User: The target is a TrmB family transcriptional regulator from Staphylococcus.

Target sequence: MTLEQRVLLAFENAEQFTYKDVANEFQIKQQYAKTILSRLKTKEKIESTDKGFWKVIQNEITYSTNERKKQVLQEQFEHLAELNQESTDATEIEERIKLMIRLANLF

Starting antibody Fv, numbered sequentially along each chain: VH: EVQLQQSGAELVRAGSSVKMSCKASGYPFEFYDMNWVKQRPGQGLEWIGYILPLLGFAKYNEKFKGKTTLTVDKSSSTAYMQLRSLTSEDSAVYFCARPRNVYVNSPFAYWGQGTTLTVSS VL: DISMTQGTSSLSARLGDRVTISCRASQDIFKVLNWYQQKPDGTVSLLIYYSSKLISGVPSRFSGSGSGTDYSLTISTLEQEDIATYFCQQAFKSPTTFGGGTKLEIK

Here is the predicted structure of the unmutated complex.
Amino acid sequence: MTLEQRVLLAFENAEQFTYKDVANEFQIKQQYAKTILSRLKTKEKIESTDKGFWKVIQNEITYSTNERKKQVLQEQFEHLAELNQESTDATEIEERIKLMIRLANLF
Amino acid sequence: EVQLQQSGAELVRAGSSVKMSCKASGYPFEFYDMNWVKQRPGQGLEWIGYILPLLGFAKYNEKFKGKTTLTVDKSSSTAYMQLRSLTSEDSAVYFCARPRNVYVNSPFAYWGQGTTLTVSS
Amino acid sequence: DISMTQGTSSLSARLGDRVTISCRASQDIFKVLNWYQQKPDGTVSLLIYYSSKLISGVPSRFSGSGSGTDYSLTISTLEQEDIATYFCQQAFKSPTTFGGGTKLEIK
């Protein structure tokens, strides 16, 4: 799990939370916690409840189908990389790298 | 109310295949992963994999690749698990389980009642 | 894979006792640990997630704690309906893995 995913899990039932709450839970600098929250807001995974206060978006109606597509594509990207680590066939490796580049352009 | 209703107990011969079902109701079926879990008698739990009905995408525990195929029928809100080349090691109770949420490694909040599979020689 | 160890496979206690069930991960799982109850009829229920967060409707006598590799589930005052097998689960890293279970019985 990424730190962003861990933040969502940690606060999914909170009525509201702040960047200080995130910094305290994960033992990280407050400025880094603000950066994480900015990224989560941009990804539409949290919403503002008041100035400086946040809530995790829990309703599946607001969950973007594009987020699920990106998640699946990232898993396929990682799988291709794993196959290349186990291969000695230069042609297979090259073809998989081409696919990985095409997948990365969809992120 | 979220409900997961699994198909009935199976008694099958070694070397054959079996397909069991998990019928879902009470939630938008296509947006939640459907997980499958194996429990051998008197033993712990093993995660088999999940399928996301929206995309038909399945992810498997490496231990179950080649043994297991996960599918869905979105029109009936039903998930399926097929086990092939059955041996006595496949005798277990199999659960379907839905995560609590759609966007994280979410805990399994809803479980089916389990399907008992017995593999005879 | 991350292995999960429940050091006690079976535990007997009297009604009203304080009961603690332990679970250890083979590496840090950053509190991404869940507890499940399986009743004697085979029914499985989620009790606790993220180490200590109680699921709505679960009696307040249940609590969870821990971080890093060491986690525990506590029943403050054991009741007859708490006869079950309890499983911990890490969901930090794929594949998600379960402890071997602790069967709780009344003396």
């Amino acid at each position: 799990m990424t730190l962003e995913q861990r933040v969502l899990l940690a606060f999914e039932n909170a009525e509201q939370f702040t960047y200080k709450d995130v910094a305290n839970e994960f033992q990280i600098k407050q400025q880094y916690a603000k950066t994480i929250l900015s990224r989560l807001k941009t990804k539409e995974k949290i919403e503002s409840t008041d100035k400086g206060f946040w809530k995790v978006i829990q309703n599946e109606i607001t969950y973007s189908t594009n987020e699920r597509k990106k998640q699946v594509l990232q898993e396929q990207f990682e799988h291709l990389a794993e196959l290349n680590q186990e291969s000695t066939d230069a042609t297979e490796i090259e073809e998989r790298i081409k696919l990985m580049i095409r997948l990365a352009n969809l992120f | 109310e979220v409900q997961l209703q699994q198909s009935g107990a199976e008694l099958v011969r070694a070397g054959s295949s079996v397909k069991m079902s998990c019928k879902a109701s009470g939630y938008p079926f296509e947006f939640y992963d459907m997980n499958w879990v194996k429990q051998r008698p008197g033993q712990g739990l093993e995660w088999i994999g999940y399928i996301l009905p929206l995309l038909g995408f399945a992810k498997y525990n490496e231990k179950f690749k080649g043994k297991t195929t996960l599918t869905v029928d979105k029109s009936s809100s039903t998930a399926y698990m097929q086990l092939r080349s059955l041996t006595s090691e496949d005798s277990a109770v199999y659960f379907c389980a839905r995560p609590r949420n759609v966007y994280v490694n979410s805990p399994f909040a809803y479980w089916g009642q389990g399907t008992t599979l017995t593999v005879s020689s | 894979d991350i292995s999960m160890t429940q050091g006690t496979s079976s535990l007997s206690a009297r009604l009203g006792d304080r009961v603690t069930i332990s679970c250890r991960a083979s590496q840090d799982i950053f509190k991404v640990l869940n507890w499940y109850q399986q009743k004697p009829d085979g029914t499985v229920s989620l009790l606790i997630y993220y180490s200590s967060k109680l699921i709505s409707g679960v009696p307040s006598r249940f609590s969870g704690s821990g971080s890093g590799t060491d986690y525990s589930l506590t029943i403050s005052t054991l009741e007859q309906e708490d006869i079950a097998t309890y499983f911990c689960q890490q969901a930090f890293k794929s594949p998600t893995t379960f402890g071997g279970g602790t069967k709780l019985e009344i003396k």

Expert: Every structure and outcome here is a model's prediction, and none comes from an experiment.

User: With H: and L: marking the antibody's heavy and light chains, and target residues unprefixed, the first mutant is H:R100M/L:K31D. H:Arg100 forms a salt bridge with Glu12 and a hydrogen bond with Asn13, while L:Lys31 pairs with Glu25. What happens?

Expert: This is expected to hurt badly, so the starting design remains the parent. The model cannot place the mutant reliably. Losing both salt bridges, and putting an acid near Glu25, is a plausible cause, though the two effects cannot be separated.

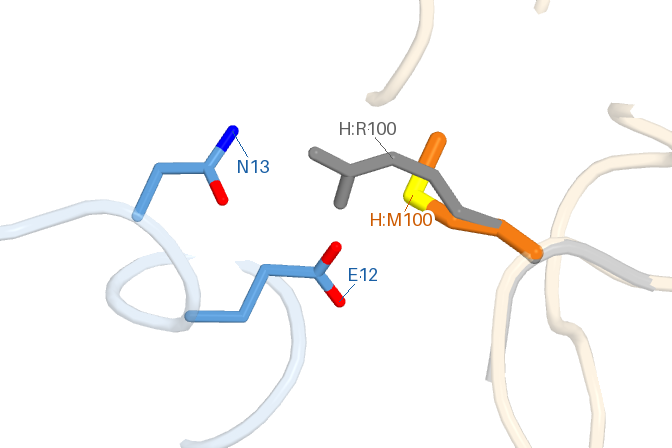
H:R100M near Glu12 and Asn13, overlaid on the parent's pose, with the old side chain gray, the new one orange and target residues blue. Here and below, any dashes link polar atoms that lie close in one sampled model; the discussion ignores those that don't recur across predictions.

User: What about H:Y32R? This CDR-H1 tyrosine lies against Glu60 and hydrogen-bonds to it.

Expert: Predicted binding is about the same, and the parent stays. The pose shifts, and the arginine only grazes Asn59, Glu60 and Ile61. An acid nearby does not guarantee a salt bridge.

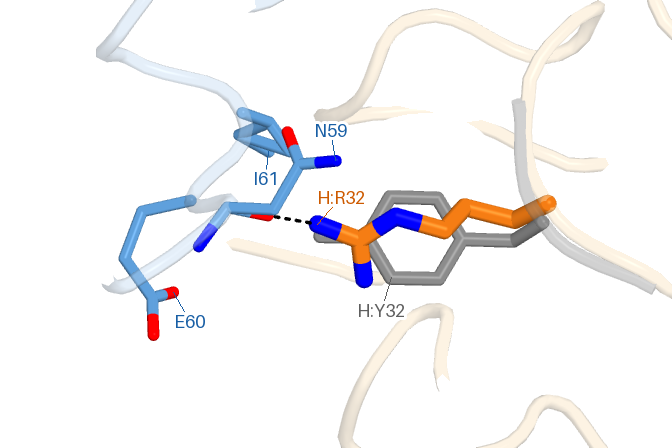
H:Y32R with Asn59, Glu60 and Ile61, the parent overlaid on the new pose.

User: And H:V102I/L:A91Y? H:Val102 touches Tyr63 and bonds to Arg68 through its backbone, while L:Ala91 hardly reaches Met1.

Expert: The pair makes little predicted difference and is dropped. In a shifted pose, H:Ile102 adds Glu60 to its contacts and L:Tyr91 rests against Met1. Those gains may be offset elsewhere, as H:Asn105 leaves Met1 and L:Val32 leaves Leu9.

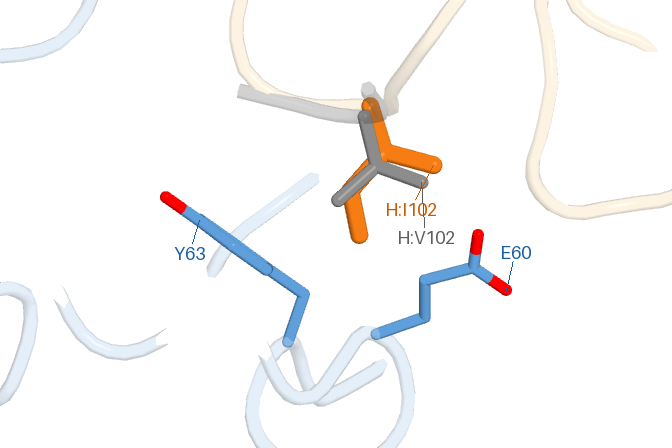
H:V102I beside Glu60 and Tyr63.

User: How does H:V102L/L:V32Q fare? It changes the same heavy-chain valine, plus the CDR-L1 valine that sits against Met1 and Leu9.

Expert: It is a far poorer predicted binder, with no dependable pose, and is discarded. Polar glutamine may suit that hydrophobic patch badly, or leucine may fit CDR-H3 less well than the beta-branched valine and isoleucine.

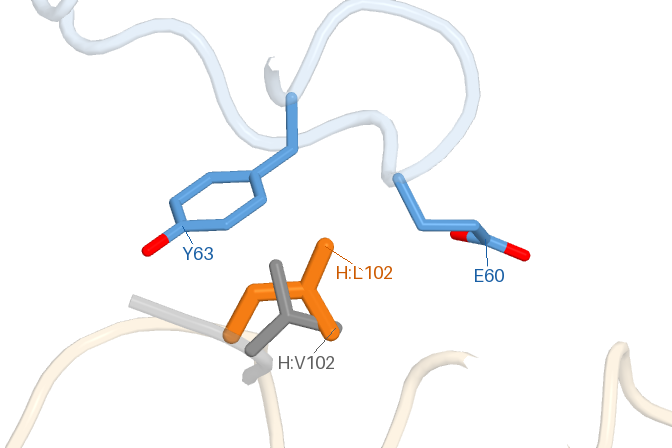
H:V102L near Glu60 and Tyr63, overlaid on the parent's pose.

User: Next is H:D33N/H:Y103R. H:Asp33 has a salt bridge with Arg68, and H:Tyr103 leans on Tyr63.

Expert: This mutant is predicted to bind much more tightly and becomes the parent. The pose shifts: H:Arg103 forms a salt bridge with Glu75, hydrogen-bonds to the Ile57 backbone and lies against Leu8 and Asn59, while H:Asn33 just brushes Gln76. H:Phe31 gains Lys69 and Val72, and H:Pro28 gains Thr62. The arginine may anchor the new arrangement, but releasing Arg68 could also be what allows it.

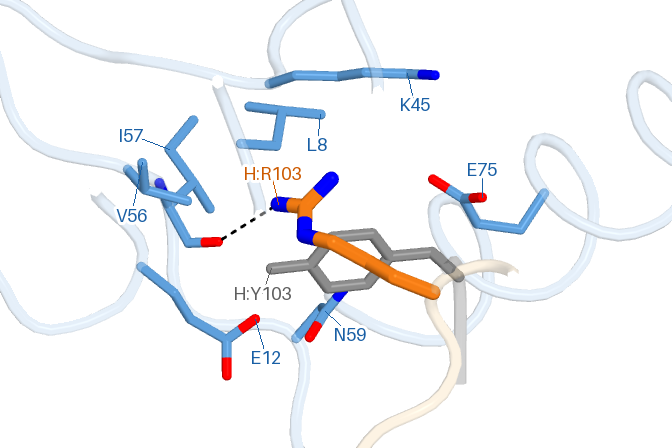
H:Y103R with Leu8, Ile57, Asn59 and Glu75, the previous parent overlaid on the new pose.

User: On that parent, what does H:F57I/H:R103K do? H:Phe57 now contacts Leu80 and Leu99, and H:Arg103 holds Glu75.

Expert: It is expected to hurt, so neither substitution is kept. H:Ile57 meets Leu99 and Leu103 but loses Leu80, and H:Lys103 scarcely reaches Leu8, Asn59 or Glu75. Lysine preserves the charge but not the salt bridge, and either loss could matter.

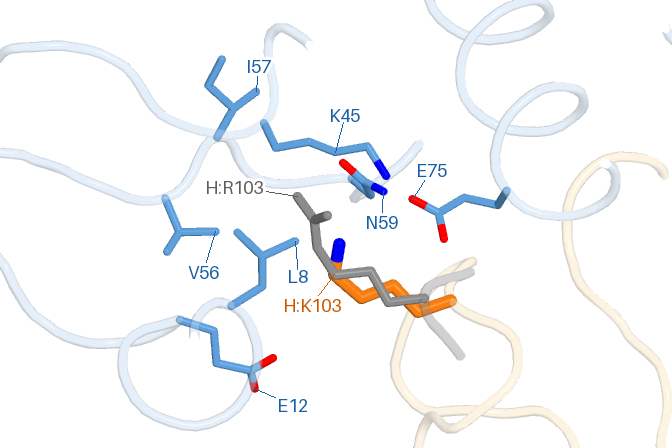
H:R103K near Leu8, Ile57, Asn59 and Glu75.

User: What of H:Y32L? In this pose, the tyrosine touches Ile61 and hydrogen-bonds to its backbone.

Expert: No real change is predicted, and the parent is retained. Leucine keeps the contact with Ile61 without the hydrogen bond, suggesting that the bond contributes little.

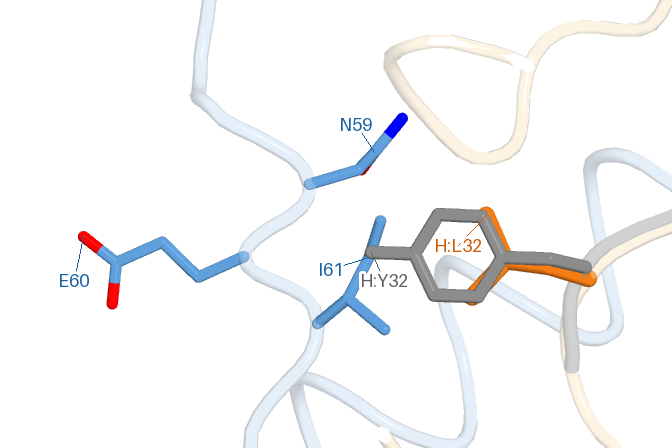
H:Y32L beside Asn59, Glu60 and Ile61.

User: Consider H:N101Q/L:Y50N. H:Asn101 hydrogen-bonds to Glu12 and Asn59. L:Tyr50 covers Leu9, Ala10 and Glu25, and hydrogen-bonds to that glutamate.

Expert: The mutant is predicted to bind far more weakly and is set aside. H:Gln101 still finds partners, bonding to Gln58 and the Asn59 backbone, though its bond to Glu12 is gone. L:Asn50 retains only Leu9. Losing the aromatic ring and its bond to Glu25 looks the likelier cause, but the pair leaves that open.

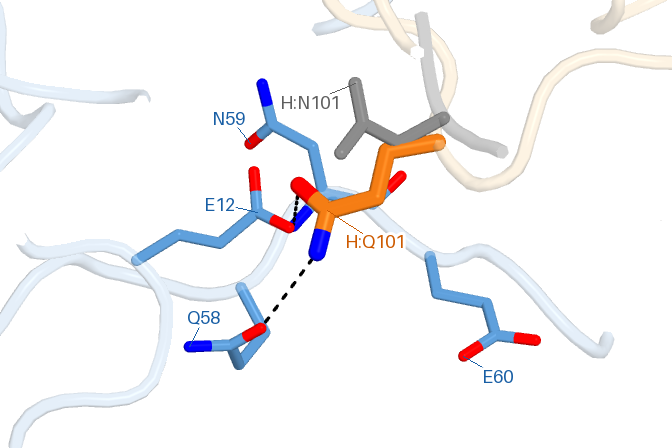
H:N101Q among Glu12, Gln58, Asn59 and Glu60.

User: And H:R100K/H:R103Y? H:Arg100 binds Glu12 and Asn13, while H:Arg103 engages Glu75, Leu8, Asn59 and the Ile57 backbone.

Expert: That gives a poorer predicted binder, so both arginines stay. H:Lys100 keeps the Glu12 salt bridge but loses Asn13, and H:Tyr103 merely rests against Glu75. H:Asn101 also lets go of Glu12. The thinner polar network around CDR-H3 probably accounts for the decline.

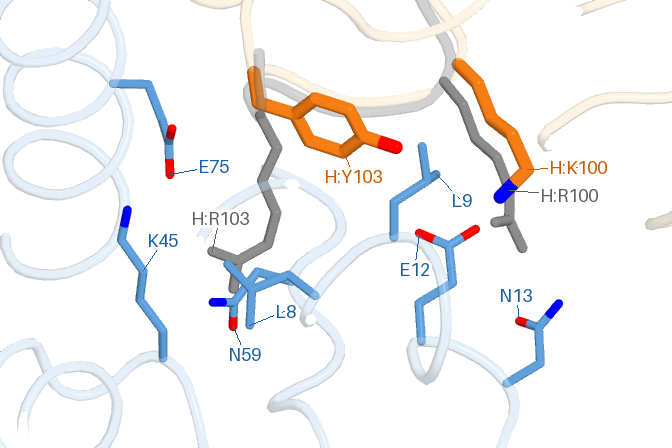
H:R100K and H:R103Y near Glu12, Asn13, Asn59 and Glu75.

User: How about H:L55I/H:F57Y in CDR-H2? H:Leu55 touches Leu103, and H:Phe57 touches Leu80 and Leu99.

Expert: These are expected to help greatly, and the mutant becomes the parent. H:Ile55 spans Leu99, Arg102 and Leu103, with its backbone bonding to Arg102. H:Tyr57 keeps both leucines, adds Leu83 and Arg96, and hydrogen-bonds to that arginine. Together they seem to cover this leucine-rich helical surface more fully while engaging its polar edge, though neither can take sole credit.

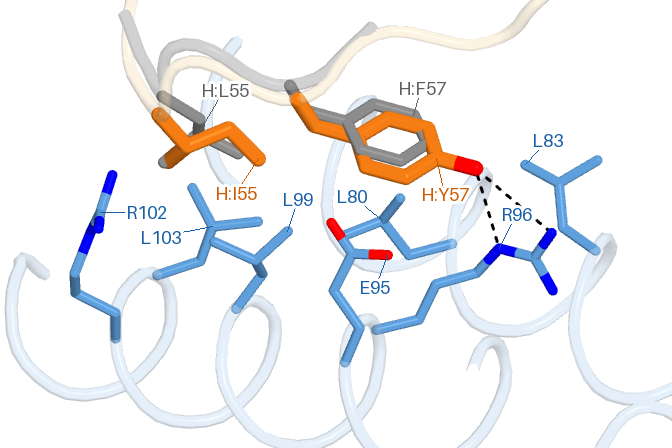
H:L55I and H:F57Y against Leu80, Leu83, Arg96, Leu99, Arg102 and Leu103.

User: What follows from H:Y57G, at the tyrosine contacting Leu80, Leu83, Arg96 and Leu99?

Expert: Predicted binding is much weaker, and the tyrosine stays. Glycine makes no lasting contact, H:Ile55 loses Arg102, and H:Glu62 ends up near the like-charged Glu92. As a lone substitution, this points to the side chain at H:57 as a major anchor, although glycine may also loosen the loop.

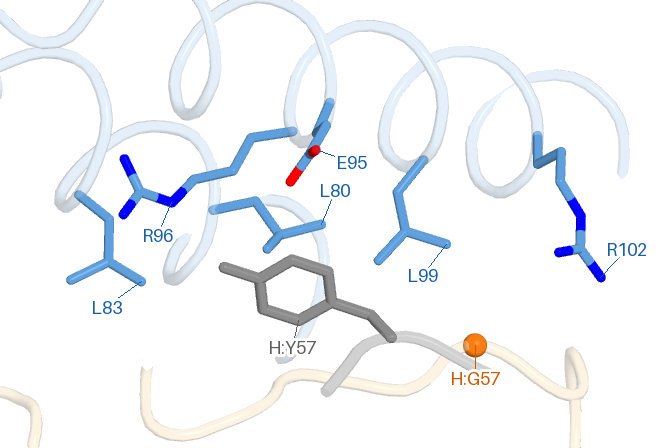
H:Y57G facing Leu80, Leu83, Arg96 and Leu99.

User: What about L:F92W? This CDR-L3 phenylalanine lies against Met1 and Arg6, and shares a backbone-to-backbone hydrogen bond with Met1.

Expert: The substitution is expected to hurt and is not kept. Tryptophan touches both residues, but the backbone bond disappears and H:Asn105 loses Met1. The larger ring may disturb how the target's N-terminus sits.

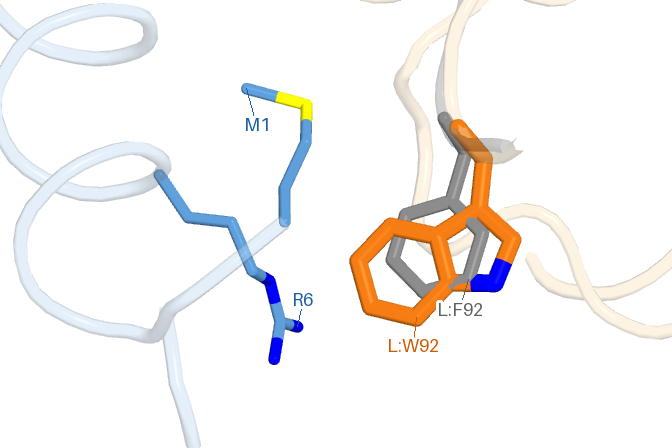
L:F92W beside Met1 and Arg6.

User: And L:Y50W, at the CDR-L2 tyrosine that covers Leu9 and Ala10 and bonds to Glu25?

Expert: A poorer predicted binder results, leaving the parent unchanged. Tryptophan still bonds to Glu25 and reaches Arg6 and Phe26 as well, while L:Val32 loses Leu9 and H:Asn101 loses its bond to Asn59. Its bulk may displace neighbors, but the contacts do not clearly explain the result.

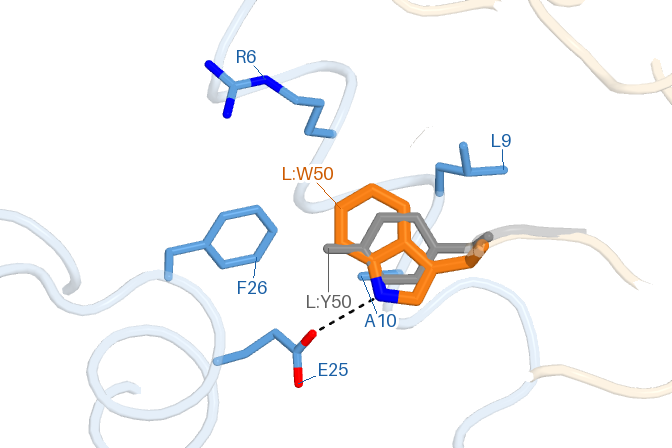
L:Y50W with Arg6, Leu9, Ala10, Glu25 and Phe26.

User: Next comes H:F31I/H:L52I. H:Phe31 nestles among Ile61, Ser64, Lys69 and Val72, and H:Leu52 touches Gln76.

Expert: This pair is predicted to bind much more weakly and is dropped. H:Ile52 keeps Gln76, but H:Ile31 reaches only Tyr63 and Val72. Nearby, H:Pro28 loses Ile61 and Thr62, and H:Tyr32 loses its bond to Ile61. The losses cluster in CDR-H1, suggesting that the phenylalanine ring helps seat that loop, though H:L52I may contribute.

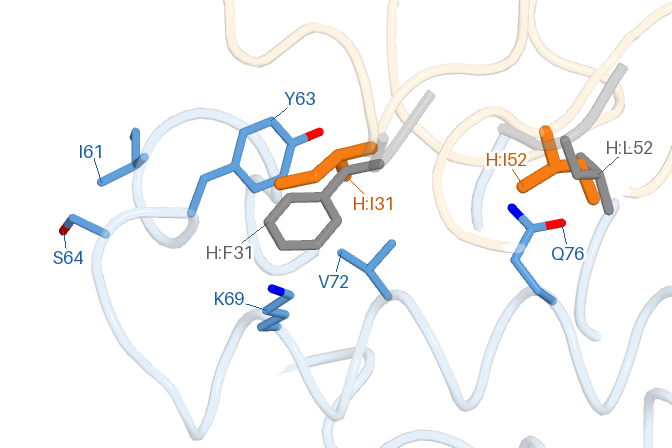
H:F31I and H:L52I near Ile61, Tyr63, Ser64, Lys69, Val72 and Gln76.

User: What does L:K53H do? In the parent, this CDR-L2 lysine only skims Ala10.

Expert: It is expected to help and is carried into the new parent. Histidine hydrogen-bonds to the Ala10 backbone, and H:Leu54 picks up Leu73. The shorter, more rigid side chain may hold a donor in place better than flexible lysine does in this pose.

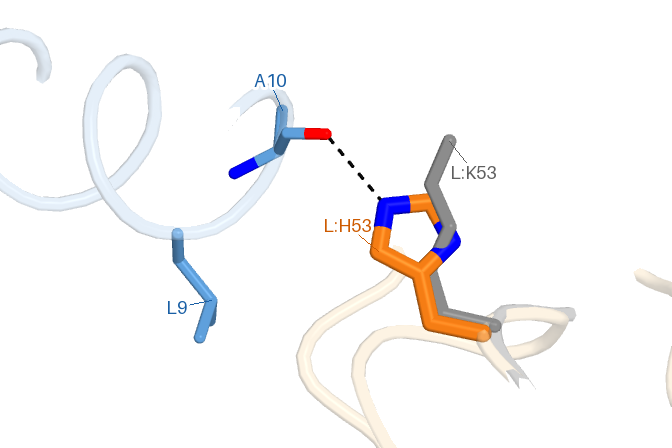
L:K53H beside Leu9 and Ala10.

User: And H:R103M/L:V32L? H:Arg103 lies against Leu8 and pairs with Glu75, while L:Val32 contacts Met1, Arg6 and Leu9.

Expert: The mutant is a far poorer predicted binder, so the parent stands. H:Met103 leaves Glu75 for Gln5 and Leu9, and L:Leu32 loses Leu9. Further away, H:Ile55 slips off Leu99 and Arg102. Depriving Glu75 of a polar partner is a plausible cause, as is a poor fit for the larger leucine.

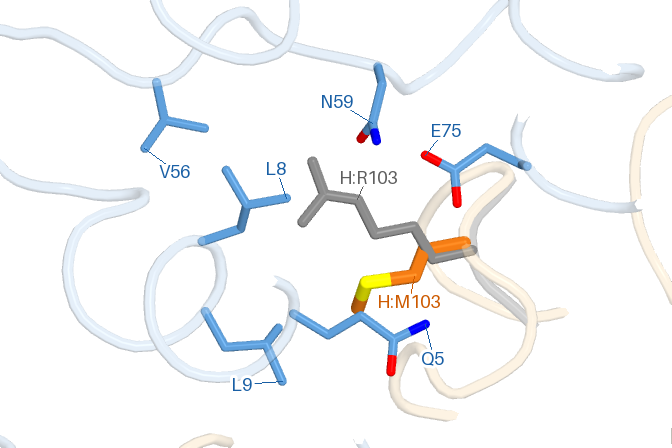
H:R103M among Gln5, Leu8, Leu9 and Glu75.

User: How does H:Y27L/L:F30Y fare? H:Tyr27 makes marginal contact with Thr62, and L:Phe30 rests against Arg6.

Expert: Weaker binding is predicted, and neither is adopted. L:Tyr30 keeps Arg6, while H:Leu27 has no stable contact. H:Tyr32 no longer lies against Ile61, and H:Arg98 loses its salt bridge with Glu60. H:Tyr27 may therefore support the surrounding loops, though the direct contacts explain little.

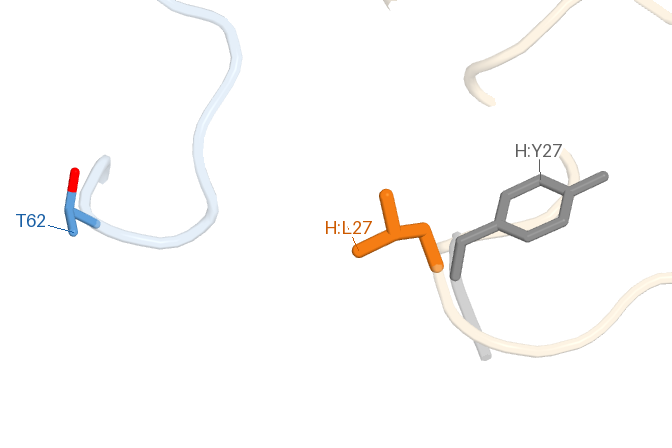
H:Y27L near Thr62.

User: What about H:R103S/L:F92L? The arginine contacts Leu8 and Glu75, and the phenylalanine touches Met1 and Arg6 with its backbone bonded to Met1.

Expert: Predicted binding is essentially unchanged, and the parent stays. H:Ser103 hydrogen-bonds to Asn59 and Glu75, while L:Leu92 loses the side-chain contacts but keeps the backbone bond. Unless the two effects cancel, a polar bond to Glu75 may matter more than positive charge at H:103, and the backbone bond more than the ring at L:92.

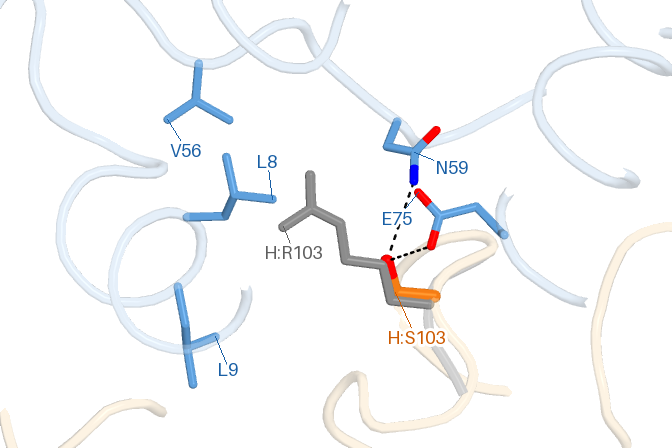
H:R103S with Leu8, Asn59 and Glu75.

User: Which design is best overall, and what does this target want from a binder?

Expert: The best carries H:D33N/H:L55I/H:F57Y/H:Y103R/L:K53H. It has a confidently modelled interface and is predicted to bind far more tightly than the starting design.

Its sequence: VH: EVQLQQSGAELVRAGSSVKMSCKASGYPFEFYNMNWVKQRPGQGLEWIGYILPLIGYAKYNEKFKGKTTLTVDKSSSTAYMQLRSLTSEDSAVYFCARPRNVRVNSPFAYWGQGTTLTVSS VL: DISMTQGTSSLSARLGDRVTISCRASQDIFKVLNWYQQKPDGTVSLLIYYSSHLISGVPSRFSGSGSGTDYSLTISTLEQEDIATYFCQQAFKSPTTFGGGTKLEIK

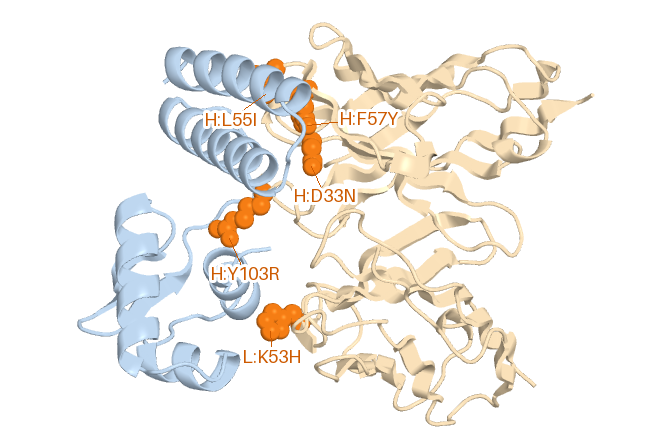
The whole final complex, with the target pale blue, the binder pale orange and side chains that differ from the start as orange spheres.

On the heavy chain, the predictions favor tyrosine at H:57 and isoleucine at H:55, covering Leu80, Leu83, Leu99 and Leu103 while bonding to Arg96 and Arg102. They also favor phenylalanine at H:31, between Ile61 and Val72, whereas H:32 tolerates change. CDR-H3 appears to need polar partners for the target's acids: arginine at H:100 and asparagine at H:101 for Glu12, and a residue at H:103 that bonds to Glu75, such as arginine or perhaps serine.

On the light chain, they favor valine at L:32 and tyrosine at L:50 around Leu9, lysine at L:31 facing Glu25, histidine at L:53 for the Ala10 backbone, and a residue at L:92 that preserves the backbone bond to Met1.

They disfavor glycine at H:57 and tryptophan at L:50 or L:92, each seen alone. Less certainly, because the evidence comes from paired substitutions, they disfavor removing the aromatic rings at H:27, H:31 or L:50, replacing L:Val32, or leaving Glu12, Glu25 or Glu75 without a polar partner.